Interviewer: The target is a ferritin Dps family protein from Bacteroidota, possibly shown as one domain, and the binder is a 90-residue minibinder.
Target sequence: MQADIGIPEVQTEKIVDMLHKTLADEHVLLIKTRNYHWNIRSSSFMELHKFYETQYEIITHLIDETAERVTQLGEQAIGTMKEFLSITRLEEGPYHQQQEQQIRQLLHDHEELCKHLRSHVEKSEKYNDPVTTDFLTGVLAQHEKMAWMLRSFLK
Starting design: GRPLTDAERARLRKAIRTFKYFAARYRRSAIRRGGPGAEEAIRLLDELSERYLTEEFRRYRNDPDAMRRFVEEEAVPRLREIMEEYERRQ

Folding the sequences together gives this model.
């Protein structure tokens, strides 16, 4: 059933496209963070193992909220790996076991997503959907915080 | 030119998959909504998709970054224009 909440359908489609791209990126990042959580070999193993777990738990929550925002707008959320891989701005892999390589890869991905989210926030302001603008701003803040934590490992 | 690397070929395929995703999404949207102009929108989406997939994308088959930009800045926006015109008829 389509929602009748004061947003024209063409604007809703553009908003949902942004949310779906975000959802796709978050799934790729979730899997990459879990990959490194499983595969880390480091003298700081316990710290990094737990740190990565904390980060992918945050991403899992963001995923749920992003998909639910799509359905709150009256659209069906995408939910297949093929769809995520078709529209994600991130790349899968690579495998790394060493701490610095893992951190640099995740930091790069979080920073790329921050750039896309900043653009989405700006564009969403044109669509008269302050709830989505506020939501995406919150998602951006979370990725900036996660990036800052990752960056702090690299000195 | 030189042969593309595996990574470059993957980026080309990705760009084409991105275009196909949006073409399918907008086509399904027009079918689901129906109403004035829906059949024309579907026909135009199909015609445009065929032209890009069989003709226009060939120009970029050796340049993954240009293909990605063309998809994002030209091809997908052209699909969206069809949907915007369809919306105006509602």
């Amino acid at each position: 059933m389509q929602a009748d909440i004061g947003i024209p359908e063409v604007q809703t489609e553009k908003i949902v496209d942004m949310l779906h791209k975000t959802l796709a990126d978050e799934h790729v990042l979730l899997i990459k963070t879990r990959n490194y959580h499983w595969n880390i070999r480091s003298s700081s193993f316990m710290e990094l193992h737990k740190f990565y777990e904390t980060q992918y738990e945050i991403i899992t929550h963001l995923i749920d909220e992003t998909a639910e925002r799509v359905t709150q707008l009256g659209e069906q959320a995408i939910g297949t790996m093929k769809e995520f891989l078709s529209i994600t701005r991130l790349e899968e892999g690579p495998y790394h076991q060493q701490q610095e390589q893992q951190i640099r890869q995740l930091l790069h991905d979080h920073e790329e997503l921050c750039k896309h989210l900043r653009s989405h926030v700006e564009k969403s302001e044109k669509y008269n959907d302050p709830v989505t603008t506020d939501f995406l701003t919150g998602v951006l803040a979370q990725h900036e915080k996660m990036a800052w934590m990752l960056r702090s490992f690299l000195k | 030119g030189r042969p593309l690397t595996d990574a470059e070929r993957a980026r080309l395929r990705k760009a084409i998959r991105t275009f196909k995703y949006f073409a399918a999404r907008y086509r399904r949207s027009a079918i689901r909504r129906g109403g004035p102009g829906a059949e024309e929108a579907i026909r135009l989406l199909d015609e445009l998709s065929e032209r890009y997939l069989t003709e226009e994308f060939r120009r970029y088959r050796n340049d993954p970054d240009a293909m990605r930009r063309f998809v994002e800045e030209e091809a997908v926006p052209r699909l969206r224009e069809i949907m915007e015109e369809y919306e105006r008829r509602q």
The structures here are computed models, and every binding effect we discuss is a prediction, not a measurement. The first design combines R11E and T18R, both in the binder's first helix. R11 only grazes the target's E91, while T18's side chain hydrogen-bonds to the backbone of the target's S86. If we make both mutations, do we lose affinity?

Designer: Yes, predicted affinity falls, so the starting design remains the current lead. The model no longer places the binder reliably, which leaves no new contacts to read. Arginine is much larger than threonine and may not fit where T18 sat, but R11E came along too, so the blame can't be assigned.

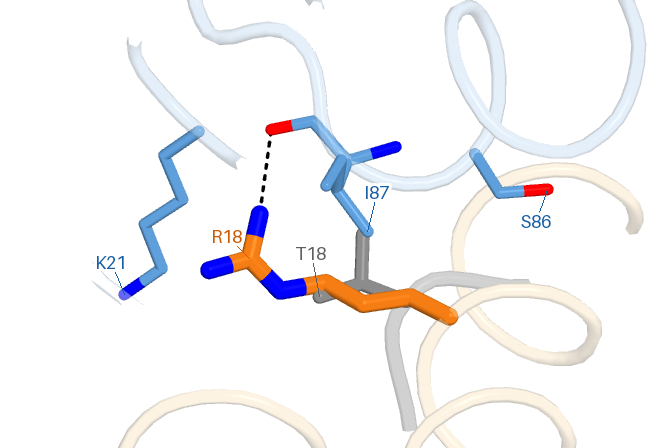
Close-up of T18R, with the old side chain in gray, the new one in orange, and the target's K21, S86 and I87 in blue. Only one of the repeated predictions is pictured each time, with dashes for its possible hydrogen bonds; some don't hold up in repeat predictions, and the text doesn't count them.

Interviewer: Next come M83I and E84N, side by side in the third helix. M83 lightly touches the target's E13, and E84 forms a salt bridge with the target's K14. I hope you don't mind my asking, but does this pair reduce how well the binder holds onto the target?

Designer: Yes, the predicted hold is reduced, and the current lead stays. Again the binder has no dependable position in the model. Asparagine has no charge to offer the target's lysine, which probably hurts, though M83I may contribute.

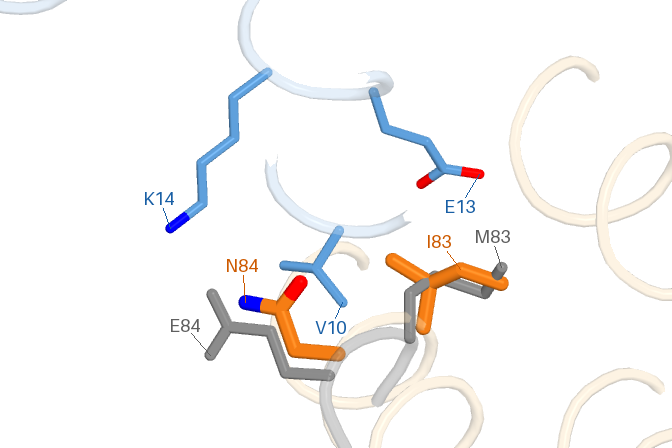
Close-up of E84N and M83I, with the target's V10, E13 and K14.

Interviewer: Back in the first helix, Y21F goes in with R32P. Y21 rests against the target's E83 and I87, and R32 pairs its charge with the target's E75. Is that an upgrade?

Designer: No, a predicted downgrade, so the lead is unchanged. The model gives no trustworthy pose. R32P removes a positive charge and puts a proline, which helices tolerate poorly, into a helix. That is a likely cause, but this design can't clear Y21F.

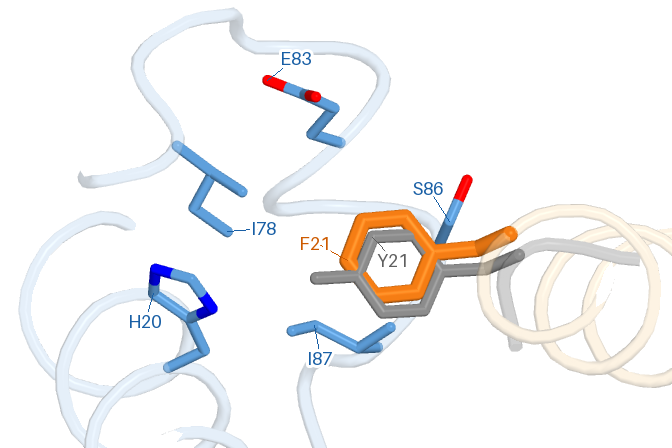
Close-up of Y21F, with the target's H20, I78, E83, S86 and I87.

Interviewer: Now a single mutation, K14N. The binder's K14, in the first helix, lies against the target's T88 and hydrogen-bonds to its backbone. If we make K14N, do we lose affinity?

Designer: Yes, affinity is predicted to fall, and the current lead stands. Here the effect belongs to one mutation. The binding pose becomes uncertain, so the new contacts are unknown, but asparagine is shorter than lysine and perhaps can't reach as far.

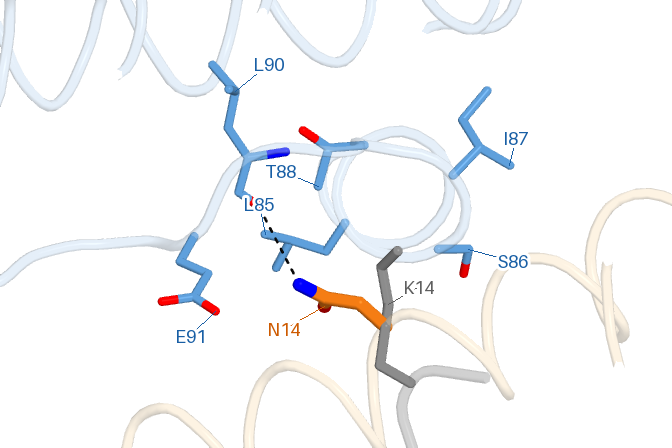
Close-up of K14N, with the target's L85, S86, I87, T88, L90 and E91.

Interviewer: What about R25F with R32Y? Both arginines are in the first helix. R25 forms salt bridges with the target's D17 and E75, and R32 forms one with E75. Does the pair reduce how well the binder holds on?

Designer: Yes, the modelled hold weakens, and we keep the current lead. No clear placement emerges for the new side chains. Two positive charges facing acidic residues have become uncharged rings, a plausible reason for the loss, but the two changes can't be separated.

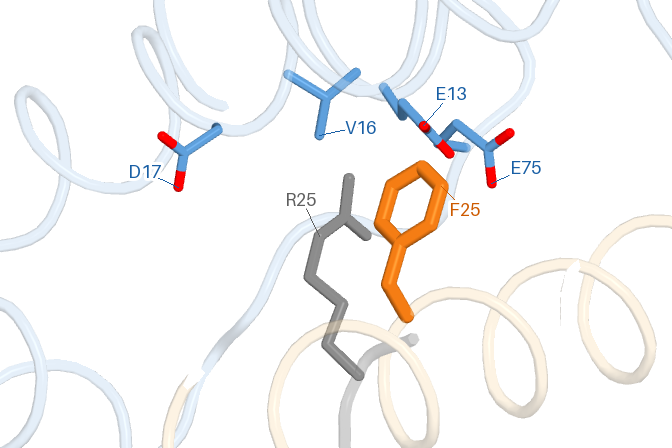
Close-up of R25F, with the target's E13, V16, D17 and E75.

Interviewer: Then let's take R32 alone, still paired with the target's E75, and make it R32W. Is that an upgrade?

Designer: No, it's a downgrade by prediction, and the lead holds. The model loses confidence in how the binder docks. Tryptophan is large and aromatic but can't replace arginine's charge beside E75, which may be what matters. This time no second mutation clouds the result.

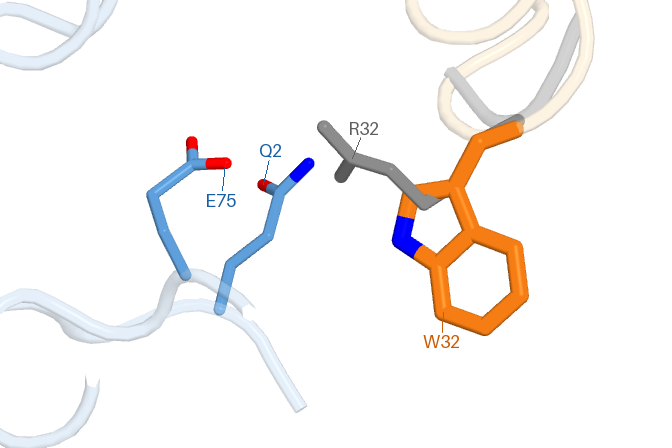
R32W laid onto the earlier design's pose, with the target's Q2 and E75.

Interviewer: The next design has R17K and F22E, both in the first helix. R17 has slight contact with the target's L85 and S86, while F22 sits against D17, K21 and I87. If we make these, do we lose affinity?

Designer: Yes, the prediction is lower affinity, so the current lead carries on. The complex has no well-defined pose. F22E swaps an aromatic ring for a negative charge near the target's D17, which is probably unfavorable. R17K keeps its charge and looks milder, but it wasn't tested separately.

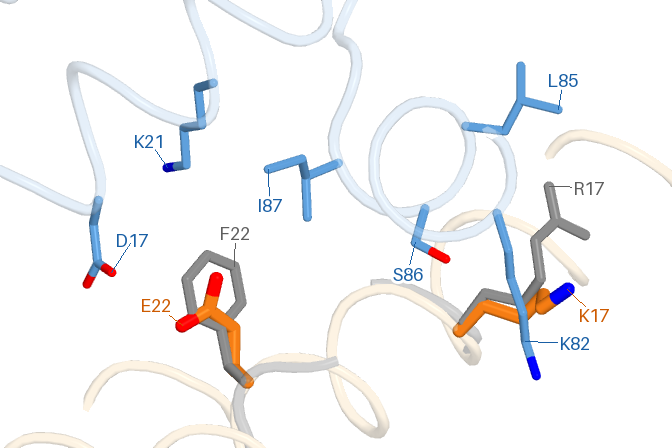
F22E and R17K laid onto the earlier design's pose, with the target's D17, K21, K82, L85, S86 and I87.

Interviewer: M83L, by itself, returns us to the third helix, where M83 just reaches the target's E13. I hope you don't mind my asking, but does it reduce the hold?

Designer: No, the predicted hold is essentially unaffected, and the current lead is kept. L83 makes the same light contact with E13, although the binder's K14 no longer rests against T88. One uncharged, greasy side chain replaces another of similar size, which probably explains the small effect.

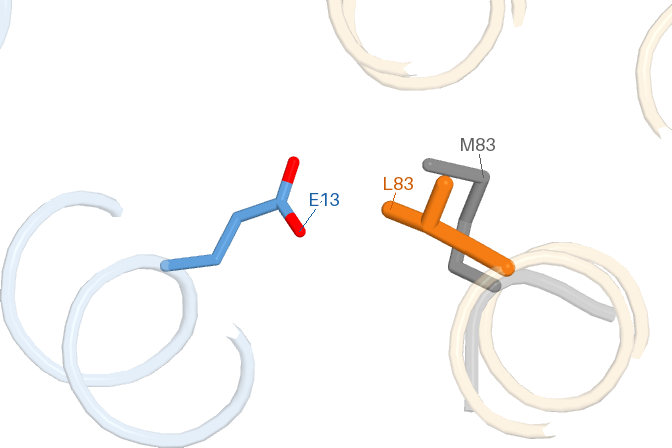
Close-up of M83L, with the target's E13.

Interviewer: The same position changes again in R80A with M83E. R80, also in the third helix, lies along the target's K14 and forms a salt bridge with D17. M83 still touches E13 lightly. Is this an upgrade?

Designer: No, a downgrade, the model predicts, and the lead doesn't move. The pose is too uncertain to show what replaces those contacts. Alanine gives up the charge that met D17, and M83E puts a negative charge near the target's negative E13. Either could hurt.

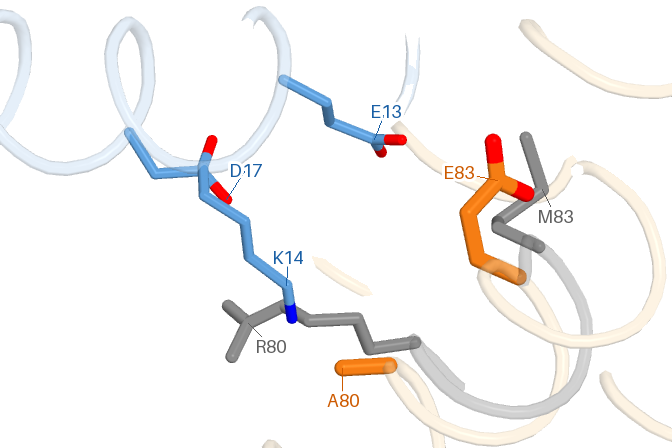
Close-up of R80A and M83E, with the target's E13, K14 and D17.

Interviewer: Now F22W in the first helix, with E87N in the third. F22 packs against the target's D17, K21 and I87, and E87 against V10. Do we lose affinity?

Designer: No, we gain it, according to the prediction, and this design becomes the current lead. W22 and N87 keep the same neighbors as the residues they replace. Elsewhere, K14 adds a hydrogen bond to the backbone of L85 and R32 a salt bridge with E13, while Y26 loses its hydrogen bond to D17 and R33 its salt bridge with E9. Tryptophan's larger aromatic surface may help, but E87N shares the credit.

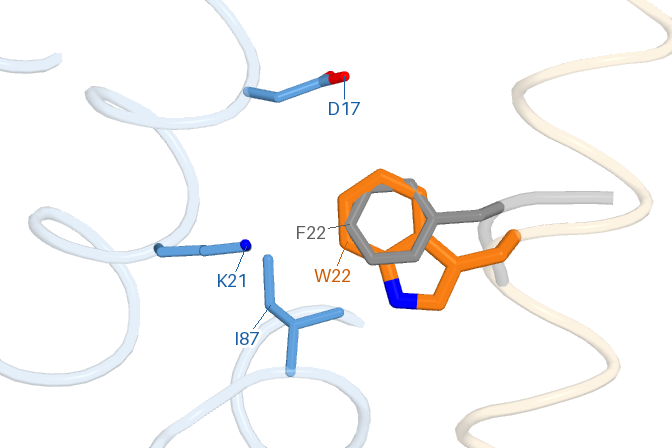
Close-up of F22W, with the target's D17, K21 and I87.

Interviewer: From that lead, we try R33M and N87Q. R33, in the first helix, lies against the target's E9 and E13 and forms a salt bridge with E13. N87 packs on V10. Does this reduce how well the binder holds on?

Designer: Yes, and the predicted drop is large, so both mutations are left behind. The model can't settle on a binding pose. Methionine has no charge to offer E9 or E13, a likely reason, though N87Q could also play a part.

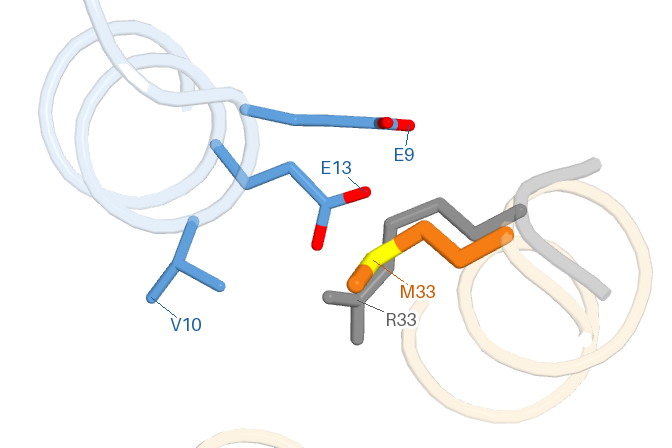
Close-up of R33M, with the target's E9, V10 and E13.

Interviewer: Y21F returns, this time with R32Q. Y21 now touches the target's E83, S86 and I87, and R32 has salt bridges with E13 and E75. Is it an upgrade?

Designer: No, it's a predicted downgrade, and the current lead remains. F21 keeps its neighbors and adds I78, whereas Q32 has no lasting contact with the target. R33 regains its salt bridge with E9, but R25 loses its bridge to E75. The missing charge at position 32 is the likelier cause, though the pairing leaves doubt.

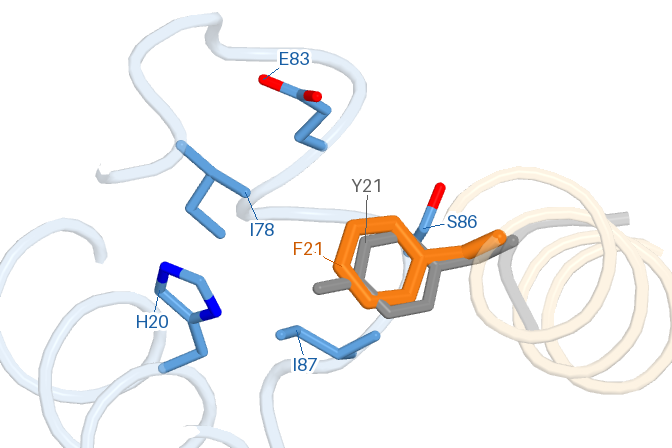
Close-up of Y21F, with the target's H20, I78, E83, S86 and I87.

Interviewer: Y26R stands alone. In the current lead, Y26, in the first helix, has no lasting contact with the target. If we make Y26R, do we lose affinity?

Designer: No, predicted affinity rises, and Y26R joins the current lead. R26 forms a salt bridge with the target's D17, while R32 loses its bridge to E75. Placing a positive charge beside an acidic residue probably helps, and no other mutation competes for the credit.

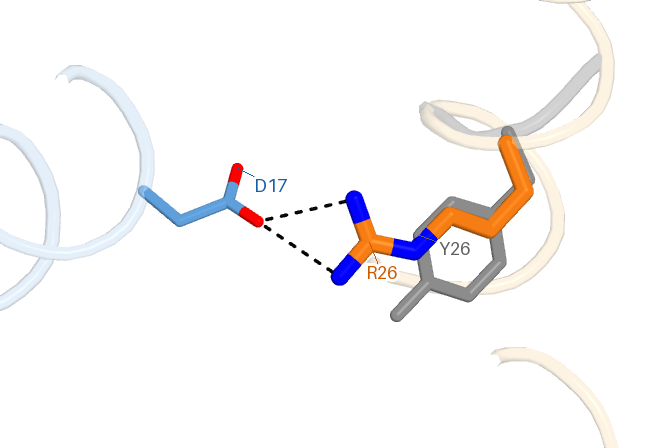
Close-up of Y26R, with the target's D17.

Interviewer: Next are S29Q in the first helix and V76L in the third. S29 hydrogen-bonds to the target's E13, and V76 has no steady contact with the target. Does the pair reduce the hold?

Designer: No, the hold is expected to become firmer, and this design is the new current lead. Q29 packs against E13 instead of hydrogen-bonding to it, and L76 still doesn't contact the target. R25 loses a hydrogen bond to E13's backbone, and R32 a salt bridge with E9. These contacts don't really explain the gain, and we can't say which mutation brings it.

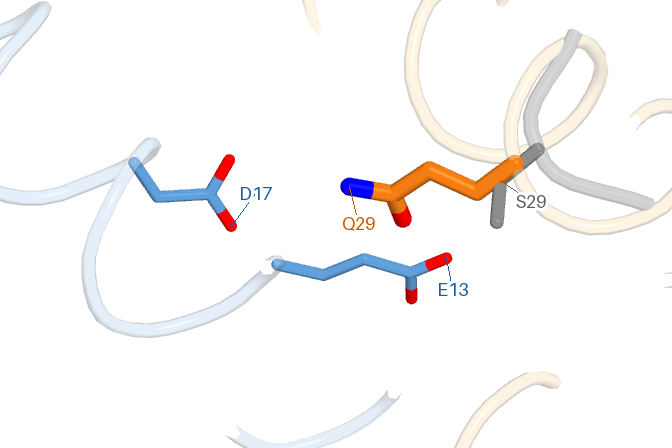
Close-up of S29Q, with the target's E13 and D17.

Interviewer: Y21F appears once more, with E50R in the second helix. Y21 packs on the target's E83, S86 and I87, and E50 touches nothing on the target. Is that an upgrade?

Designer: No, more of a sidegrade in the predictions, so the current lead stays. F21 keeps those neighbors and adds I78, while R50 remains clear of the target. Phenylalanine retains the aromatic ring, which may be most of what this position needs.

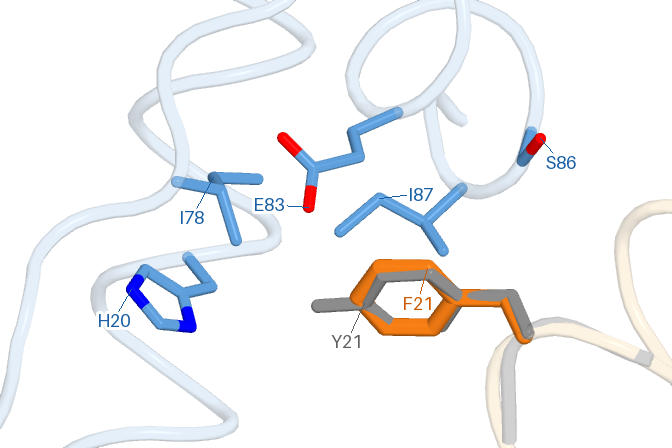
Close-up of Y21F, with the target's H20, I78, E83, S86 and I87.

Interviewer: What of R17T with R25V, both in the first helix? R17 now packs on the target's K82, and R25 forms salt bridges with D17 and E75. Do we lose affinity?

Designer: Yes, a great deal of it by prediction, so the lead is untouched. The model finds no convincing pose. Valine can't form R25's salt bridges, which probably matters, but R17T also removes a long side chain.

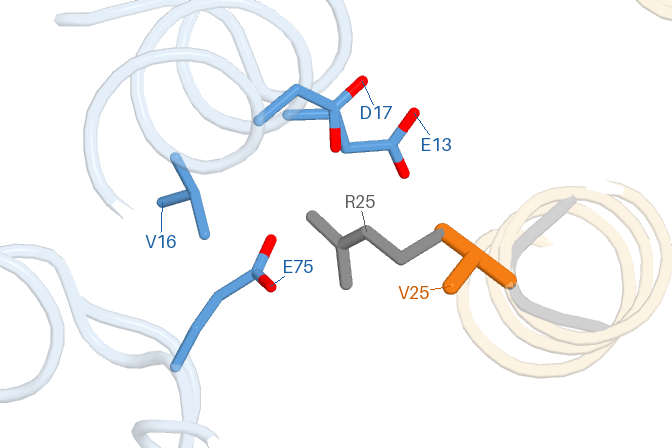
R25V laid onto the earlier design's pose, with the target's E13, V16, D17 and E75.

Interviewer: And Y21K with R25Y? Y21 still packs on E83, S86 and I87, and R25 still bridges D17 and E75. Does this reduce the hold?

Designer: Yes, severely, the model suggests, and the current lead survives. The binder's placement becomes unclear. Position 21 loses its aromatic ring and position 25 its positive charge, so both may contribute.

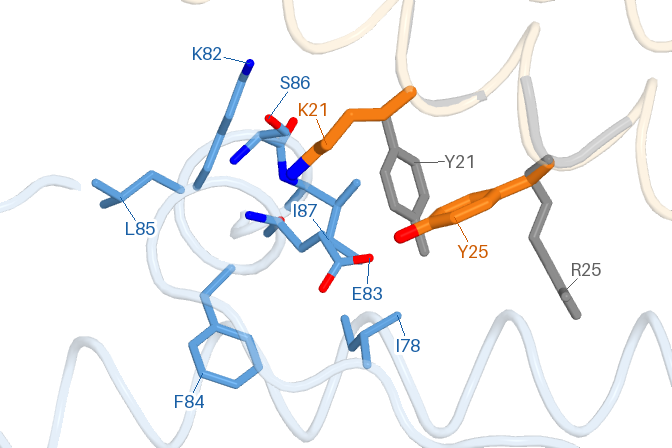
Y21K and R25Y laid onto the earlier design's pose, with the target's I78, K82, E83, F84, L85, S86 and I87.

Interviewer: Now T18K with R32E, again in the first helix. T18 hydrogen-bonds to the backbone of the target's S86, and R32 has only faint contact with Q2, E9 and E75. Is it an upgrade?

Designer: No, a downgrade is predicted, and the current lead is retained. K18 merely brushes S86, and E32 has no stable contact. The binder's K14 gains a salt bridge with E91 but loses its hydrogen bonds to the backbones of L85 and T88. A negative charge at 32, near E9 and E75, is probably unwelcome, though T18K may share the blame.

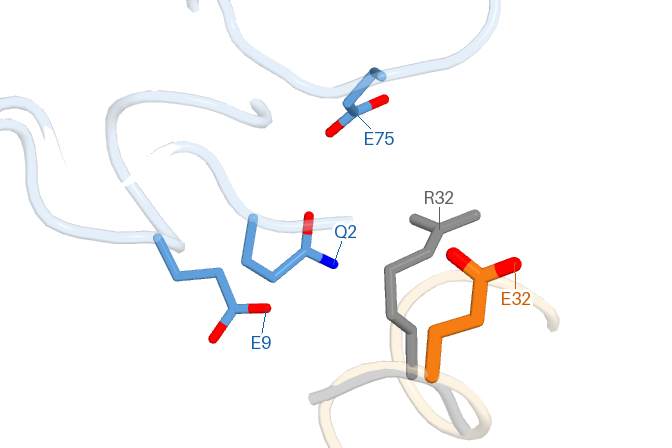
Close-up of R32E, with the target's Q2, E9 and E75.

Interviewer: Which design comes out best, and what does it carry?

Designer: The one with F22W, E87N, Y26R, S29Q and V76L. It is predicted to bind far better than the starting design.
Final design: GRPLTDAERARLRKAIRTFKYWAARRRRQAIRRGGPGAEEAIRLLDELSERYLTEEFRRYRNDPDAMRRFVEEEALPRLREIMEEYNRRQ

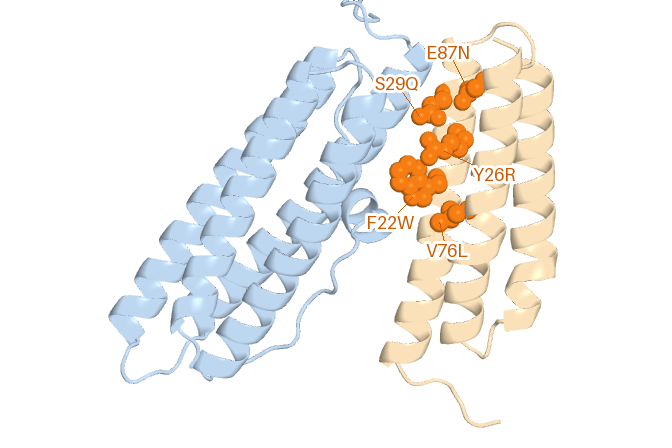
The whole final complex, with the target in pale blue, the binder in pale orange, and the side chains that differ from the start as orange spheres.

Interviewer: So what does this target want from a binder?

Designer: The predictions favor a first helix that carries most of the interface, with positive charges facing the target's acidic patch. R25 and R26 meet D17, R25 also meets E75, and R33 meets E13. Y26R is the clearest support, since it was tested alone. Every uncharged replacement at R25 or R33 did worse, though always alongside another mutation. R32 is worth keeping positive too: R32W failed alone, and proline, tyrosine, glutamine and glutamate fared no better in pairs, even though R32's own contacts are faint in the final model.

Beside that patch, the predictions favor aromatic side chains. Position 22 suits tryptophan against D17, K21 and I87, and position 21 suits tyrosine, with phenylalanine a probable equal. A charged residue at either looks risky.

At the helix's other end, K14 should stay long enough to reach the backbones of L85 and T88, and T18 is best left small and polar beside S86. Lysine and arginine both did worse there, in pairs.

In the third helix, asparagine at 87 packs on V10 in the best design. Position 83 accepts methionine or leucine, while glutamate, close to E13, is a doubtful choice. R80 and E84 seemed useful early on, but they aren't among the final model's main contacts, so their value is less settled. S29Q and V76L are best kept together until each is tested alone.